Substitutions in a Nanobody Against ParE

The target was the plasmid stabilization protein ParE.

Target sequence: MLRLSRAARADLQQVYLQGLELFGSCQADDYIEGLFAKLDLLADFPRLGAARPELSADAHVIFYKSHAILYRIDDADVFVRRIRHALEDWQSDATGVGSSDERSEP

Starting nanobody, numbered sequentially along its chain: EVQLVESGGGLVQPGGSLTLSCAASGFTSDSAFMAWYRQAPGKKRELVAGVEAPDDIKYMDSVKGRFTISRDNAKNSVYLQMNSLRAEDTAVYYCAAIDNARYDLEYWGQGTLVTVSS

Modelled complex:
Amino acid sequence: MLRLSRAARADLQQVYLQGLELFGSCQADDYIEGLFAKLDLLADFPRLGAARPELSADAHVIFYKSHAILYRIDDADVFVRRIRHALEDWQSDATGVGSSDERSEP
Amino acid sequence: EVQLVESGGGLVQPGGSLTLSCAASGFTSDSAFMAWYRQAPGKKRELVAGVEAPDDIKYMDSVKGRFTISRDNAKNSVYLQMNSLRAEDTAVYYCAAIDNARYDLEYWGQGTLVTVSS
């Protein structure tokens, strides 16, 4: 099973909105569909991403195009912490993700 | 220069069998995810079967019990044994390899057509 933090859900909205503004609805829709397909694949294969213990003890990262998906594995479940653009300082976000928005919602 | 080359597609009668092969070059597959995807006309590409580690294999529900994915790391190859083929299995089948590296590196073959027809 795959769950998203509150912050990761907000990140997804920002990915779509920025894509819509910069590239239009067709390209933004295609990008977000592909991102969801990567998340579905990750749910089936949680170790598809790379362990990144230098970021935190349980950190894993997988990339979809220009975005890094920061997640951890809880007993076979995938918990997505953040989805950040690869050119941003997302590694600083990895150390701060648990401060106020670690909760997941359906 | 990573290259994936599919083979084994063709025309087959319903109920028949085919074996698809995918040979990878320029890429070591000891820790890579390898998979077969398919795309029927007018549909989106979908995962058919994937393998990451010898015991980590997944199939889409509609092919479970009929298709078998296998991997030969010594030959850097992945295979899809397709049995009990149906018209709905008609599609272009693509081999894919996904590297766990720091960037989103996906490698795709050119595809091999499977047609299931009377």

All structures and binding effects described here were computed, and none was measured.

Design 1. The first substitutions modeled were E52G+N100S, and they appeared to enhance binding. In the starting binder, E52 in CDR2 lay against target F45 and R47, and both it and N100 in CDR3 hydrogen-bonded to the backbone of target L48. G52 made no lasting contact, S100 settled against target I62, and framework K44 lost its salt bridge to target E33. Smaller side chains may have let the loops seat better despite these losses. This design became the parent.

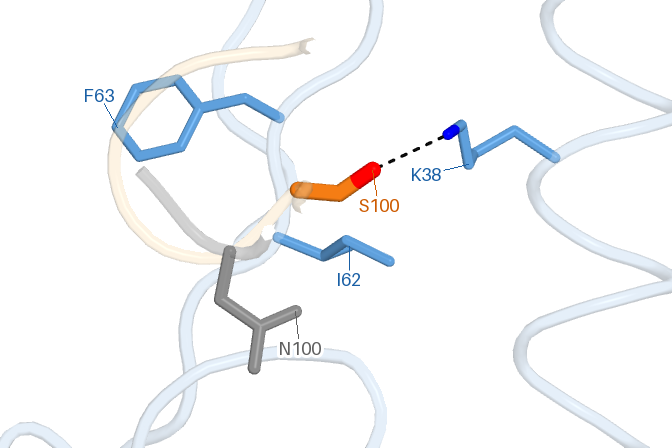
N100S near target K38, I62 and F63, with the old binder laid onto the new pose (old side chain gray, new orange, target residues blue). Throughout, dashed lines are the polar contacts of just the one model drawn; the discussion ignores those that don't recur across predictions.

Design 2. The model output for G50T+R102L was severely impaired binding. In the parent, G50 only grazed target F45, as R102 did target F63. The variant could not be placed reliably on ParE. A branched threonine may not have fitted where glycine sat, but such faint contacts did not settle the cause. The parent was kept.

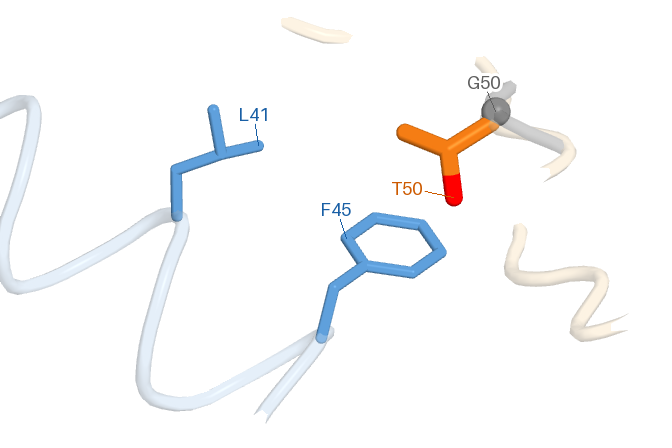
G50T near target L41 and F45, with the variant laid onto the parent's pose.

Design 3. In predicted binding, A101K+R102Y made the nanobody superior to the parent. A101 had only brushed target A50 and F63, whereas K101 lay along target G49 and A50 and hydrogen-bonded to the backbone of L48. Lysine plausibly suited this loop because its long chain can pack while its amine reaches exposed carbonyls. Y102 made only light contact with target A50 and F63. Both substitutions were carried forward.

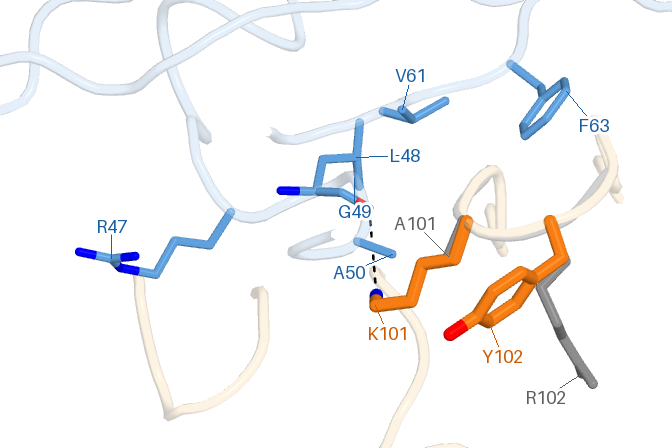
A101K+R102Y beside target R47, L48, G49, A50 and F63.

Design 4. The main point about F33W+D56I was that it greatly weakened the computed interaction. F33 in CDR1 had rested on a hydrophobic patch of target L41, F45 and L48, with D56 in CDR2 also against F45. No dependable binding mode emerged for the variant. Tryptophan may have been too large for the patch, or position 56 may have needed a polar group. Neither substitution was retained.

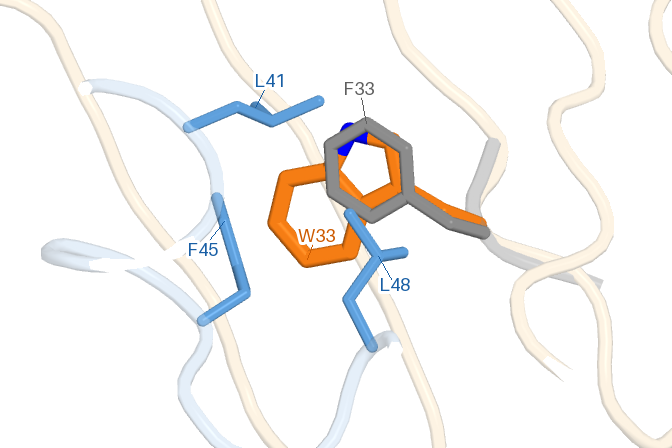
F33W among target L41, F45 and L48, overlaid on the parent's pose.

Design 5. On evaluation, Y103L+D104S seemed to hurt predicted binding badly. The parent's D104 formed a salt bridge with target K38, lay against F63, Y64 and K65, and hydrogen-bonded to the K65 backbone. S104 kept only the F63 contact, while L103, like the tyrosine before it, merely skimmed that residue. Binder I98 gained contact with target L48, but S100 lost its packing on target I62 and the hydrogen bonds it had by then formed with K38 and the F63 backbone. Removing the charge may have loosened CDR3, and the parent stood.

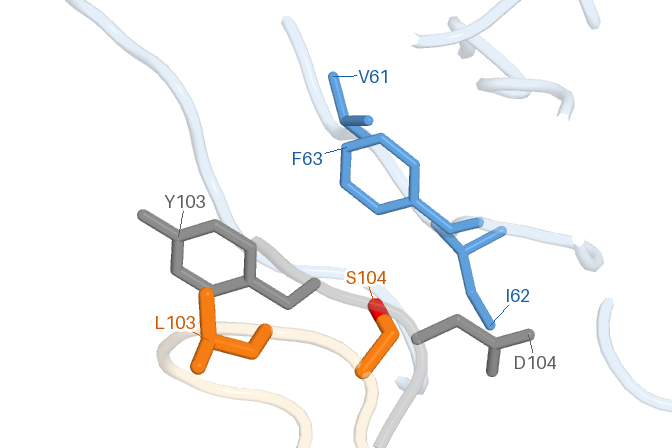
Y103L+D104S near target V61, I62 and F63, with the old binder laid onto the new pose.

Design 6. The pair modeled here was D56E+Y102L, and it appeared to impair binding greatly. E56 still leaned on target F45, but L102 lost the tyrosine's light contacts with target A50 and F63. The binder shifted, and S100 let go of target K38, I62 and F63. The damage thus seemed to spread beyond the substituted sites, and the design was dropped.

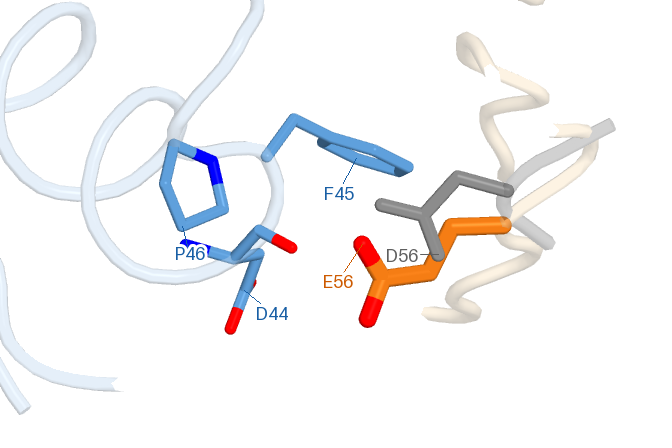
D56E beside target D44, F45 and P46.

Design 7. For G52D+A53T, the model returned improved binding. G52 had brushed target F45, and D52 extended this light contact to R47 and L48. Binder position 53 had no stable contact before or after, while Y102 now packed against target A50. These small changes did not clearly explain the gain, although replacing a flexible glycine may have steadied CDR2. This design became the parent.

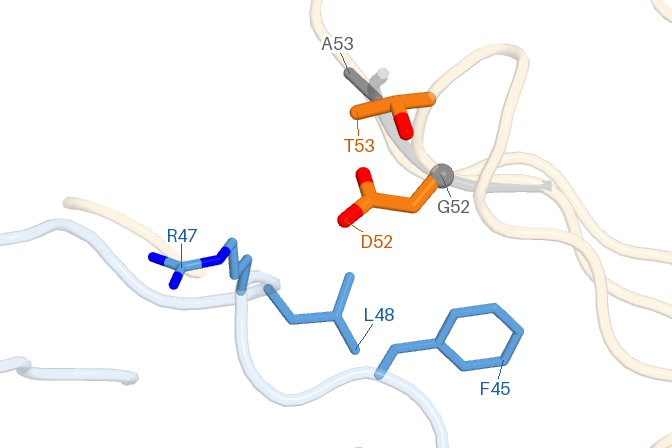
G52D+A53T near target F45, R47 and L48.

Design 8. In terms of expected binding, I57L+K58I left the nanobody far inferior to the parent. I57 had no persistent contact, but K58 lay against target F45 and hydrogen-bonded to the backbone of D44. Isoleucine has no side-chain donor for that bond, which may be why the variant found no convincing position on ParE. The pair was discarded.

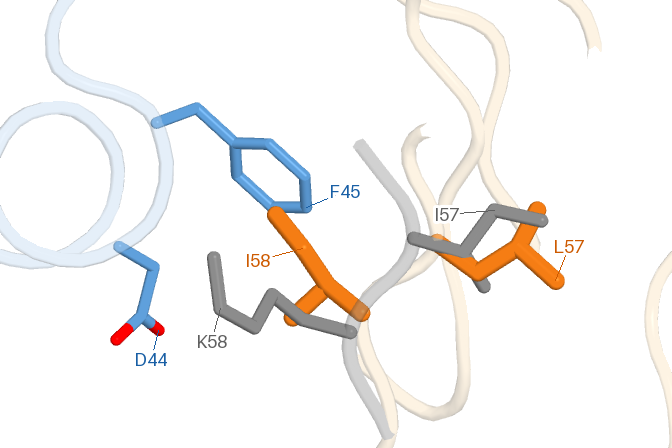
I57L+K58I near target D44 and F45, overlaid on the parent's pose.

Design 9. What stood out about D56E+D104N was a much weaker predicted interaction. Although both changes look conservative, the complex could no longer be modeled with confidence. Glutamate lengthened a side chain that had rested on target F45, and asparagine kept the shape of D104 without the charge that paired with target K38. Either could have been responsible, and neither was kept.

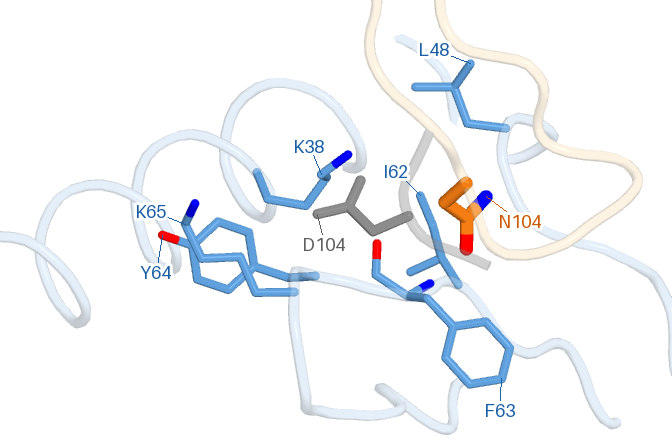
D104N with target K38, F63, Y64 and K65, overlaid on the parent's pose.

Design 10. In brief, S100N+K101S seemed to hurt modeled binding severely. In the parent, S100 hydrogen-bonded to target K38, touched I62 and paired backbone to backbone with F63, while K101 bonded to the backbone of target R47, L48 and G49. The variant had no reliable placement. Serine at 101 was probably too short to reach that loop, and asparagine may have crowded position 100. The parent was unchanged.

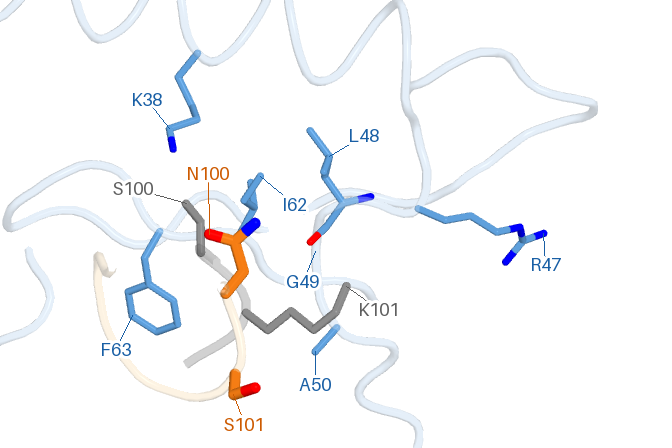
S100N+K101S with target K38, R47 to A50, I62 and F63, overlaid on the parent's pose.

Design 11. When S100Y+Y102W was modeled, it appeared to impair binding sharply. S100 had sat among target K38, I62 and F63, and Y102 against target A50. With both enlarged, no trustworthy arrangement was found, perhaps because a ring could not fit the space that serine occupied. The design was set aside.

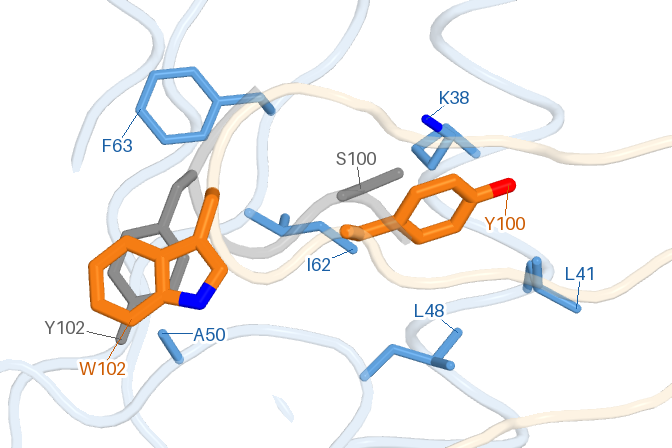
S100Y+Y102W near target K38, A50, I62 and F63.

Design 12. The model output for S100F+D104L was greatly impaired binding. Both parent residues had made polar contacts with target K38, which neither hydrophobic replacement could offer. The binder's position became uncertain, consistent with a need for polar partners around that lysine. The parent was retained.

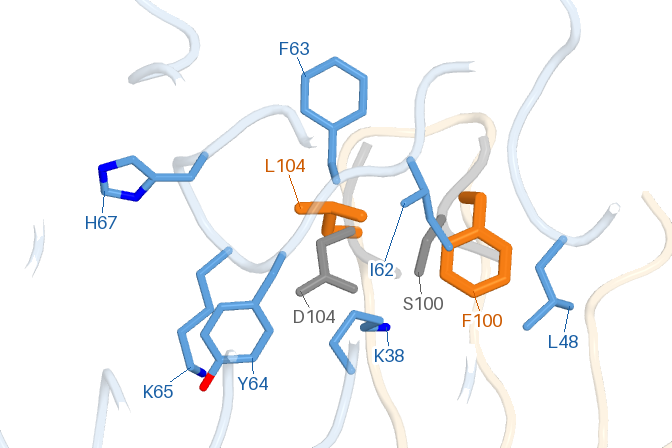
S100F+D104L near target K38 and I62 to K65.

Design 13. As a predicted binder, the D56W+D104T variant was far inferior to the parent. Tryptophan added bulk where D56 had met target F45, and threonine removed the carboxylate that D104 had presented to target K38. No well-defined complex resulted. The lost salt bridge was again a plausible cause, though not an isolated one, and the pair was rejected.

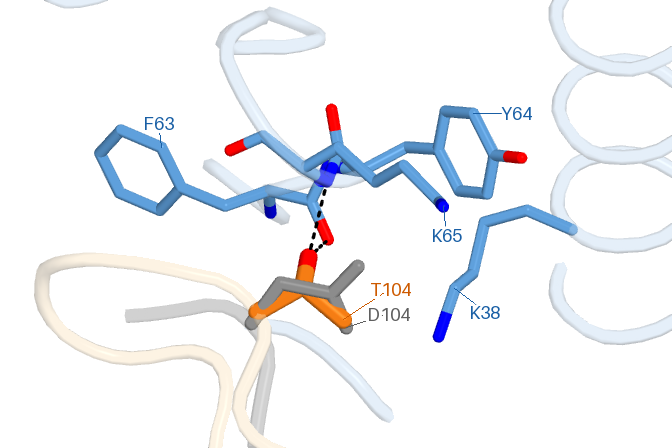
D104T beside target K38, F63, Y64 and K65.

Design 14. The main point about S100T+Y103F was that it weakened the computed interaction by a wide margin. T100 preserved the contact with target I62 and the backbone bond to F63, but not the hydrogen bond to K38. F103 still only grazed target F63. Nearby, K101 lost its bonds to target R47 and G49, and Y102 its packing on target A50. Even an added methyl and a missing hydroxyl apparently disturbed CDR3, so the parent stayed.

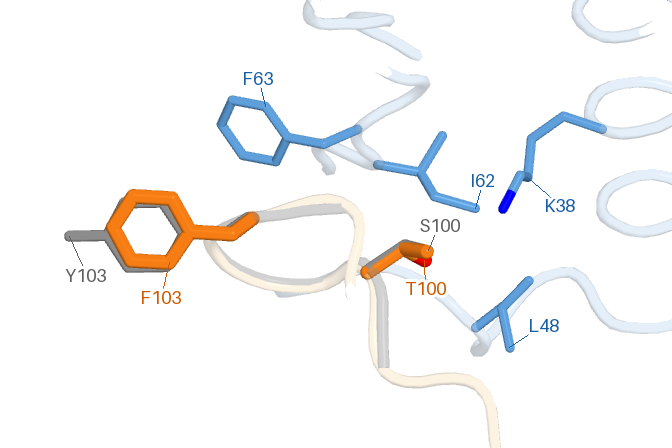
S100T+Y103F near target K38, L48, I62 and F63.

Design 15. On evaluation, S29V+P54Y seemed to help predicted binding. P54 in CDR2 had made no lasting contact, whereas Y54 lay against target R47, and aromatic rings often pair well with arginine's flat, charged end. This may have outweighed the loss of D56 packing on target F45. Position 29 in CDR1 had no stable contact in either form, though an indirect contribution remained possible. Both substitutions passed into the new parent.

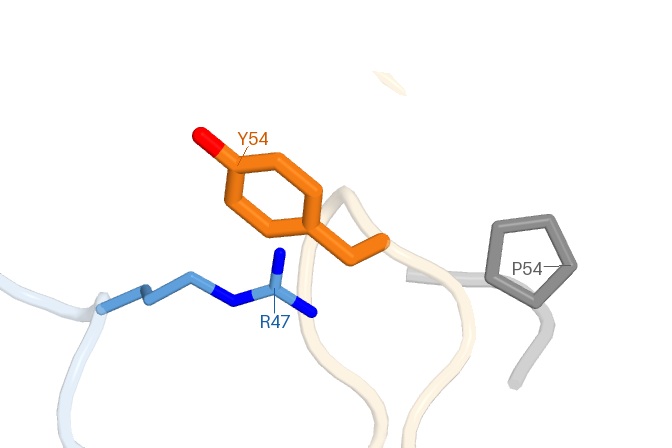
P54Y beside target R47, with the old binder laid onto the new pose.

Design 16. The case modeled here was Y102F+D104S, which appeared to impair binding heavily. F102 did not hold the tyrosine's contact with target A50. S104 touched target F63 and bonded to its backbone, but gave up K38, Y64 and K65. As in design 5, binder I98 met target L48 while S100 lost its contacts, suggesting that the shared D104S drove the rearrangement. The parent was kept.

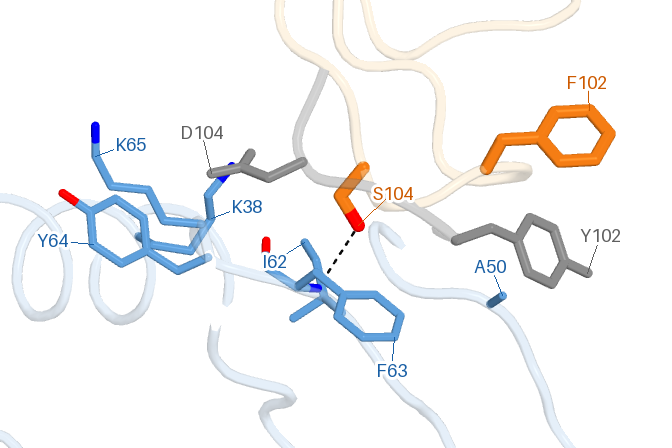
Y102F+D104S near target K38, A50 and I62 to K65.

Design 17. For Y54P+Y102L, the model returned impaired binding. Restoring proline removed the contact with target R47, and L102 left target A50 and only brushed F63. The loss was milder than in design 6, hinting that Y102L had not acted alone there, although the parents differed. Neither substitution was adopted.

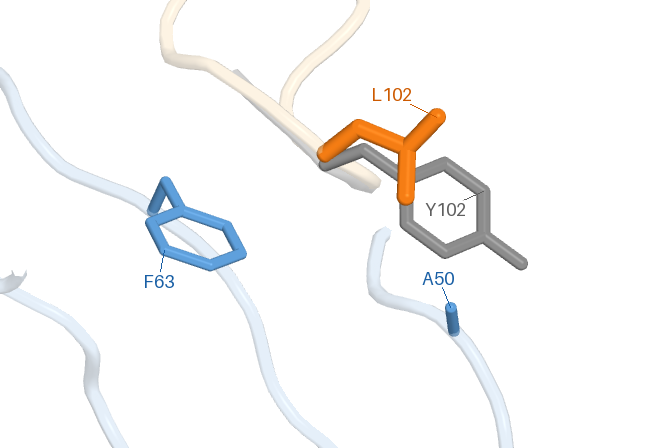
Y102L near target A50 and F63.

Design 18. In expected binding, D52W+Y103R made the nanobody far inferior to the parent. D52 had by now settled against target F45, and W52 reached L48 as well, while D56 regained target F45. However, Y54 lost target R47, and K101 lost its bonds to the target backbone at R47 and L48. R103 remained at the edge of target F63. The large ring may have gained its packing by displacing more useful contacts, and the parent stood.

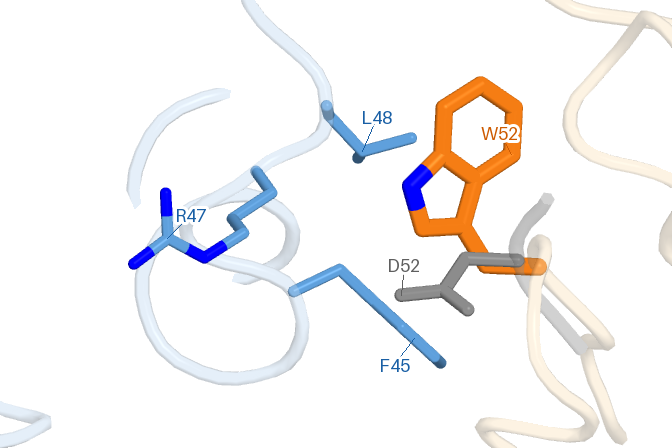
D52W beside target F45, R47 and L48.

The best design overall was design 15, which carried S29V+E52D+A53T+P54Y+N100S+A101K+R102Y relative to the start. It was predicted to bind far better than the starting nanobody, with a confidently modeled interface.

Final sequence: EVQLVESGGGLVQPGGSLTLSCAASGFTVDSAFMAWYRQAPGKKRELVAGVDTYDDIKYMDSVKGRFTISRDNAKNSVYLQMNSLRAEDTAVYYCAAIDSKYYDLEYWGQGTLVTVSS

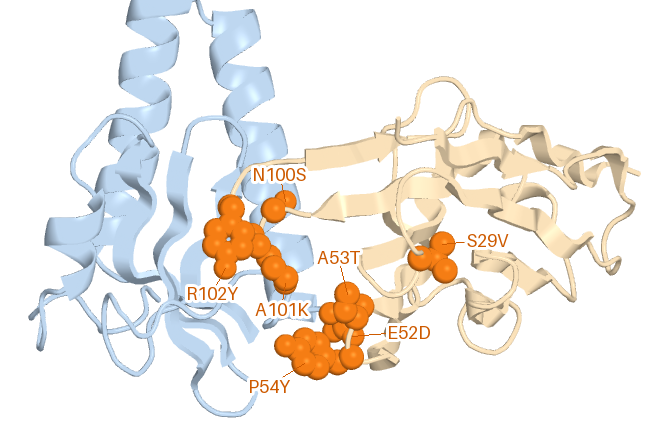
The final complex, with ParE pale blue, the nanobody pale orange and side chains that differ from the start as orange spheres.

The predictions favored a binder whose CDR3 made precise polar contacts. A small serine at 100 hydrogen-bonded to target K38 and paired with the F63 backbone, while acidic D104 and E106 formed salt bridges with the same lysine. A long donor at 101, here lysine, reached the target backbone from R47 to G49, and tyrosine at 102 rested on target A50.

Elsewhere, the favored binder covered target L41, F45 and L48 with F33, and set D52 and K58 against F45. It met target R47 with an aromatic ring at 54 and a salt bridge from D56. Framework K44 again paired with target E33 in the final model.

The predictions disfavored designs that removed the charge at 104, enlarged S100, shortened K101 or K58, replaced D56 or Y102, or put tryptophan at 33 or 52. Replacing G50 or Y103 also accompanied large losses, despite their faint contacts. Because every substitution was made alongside another, these preferences remain inferences from pairs.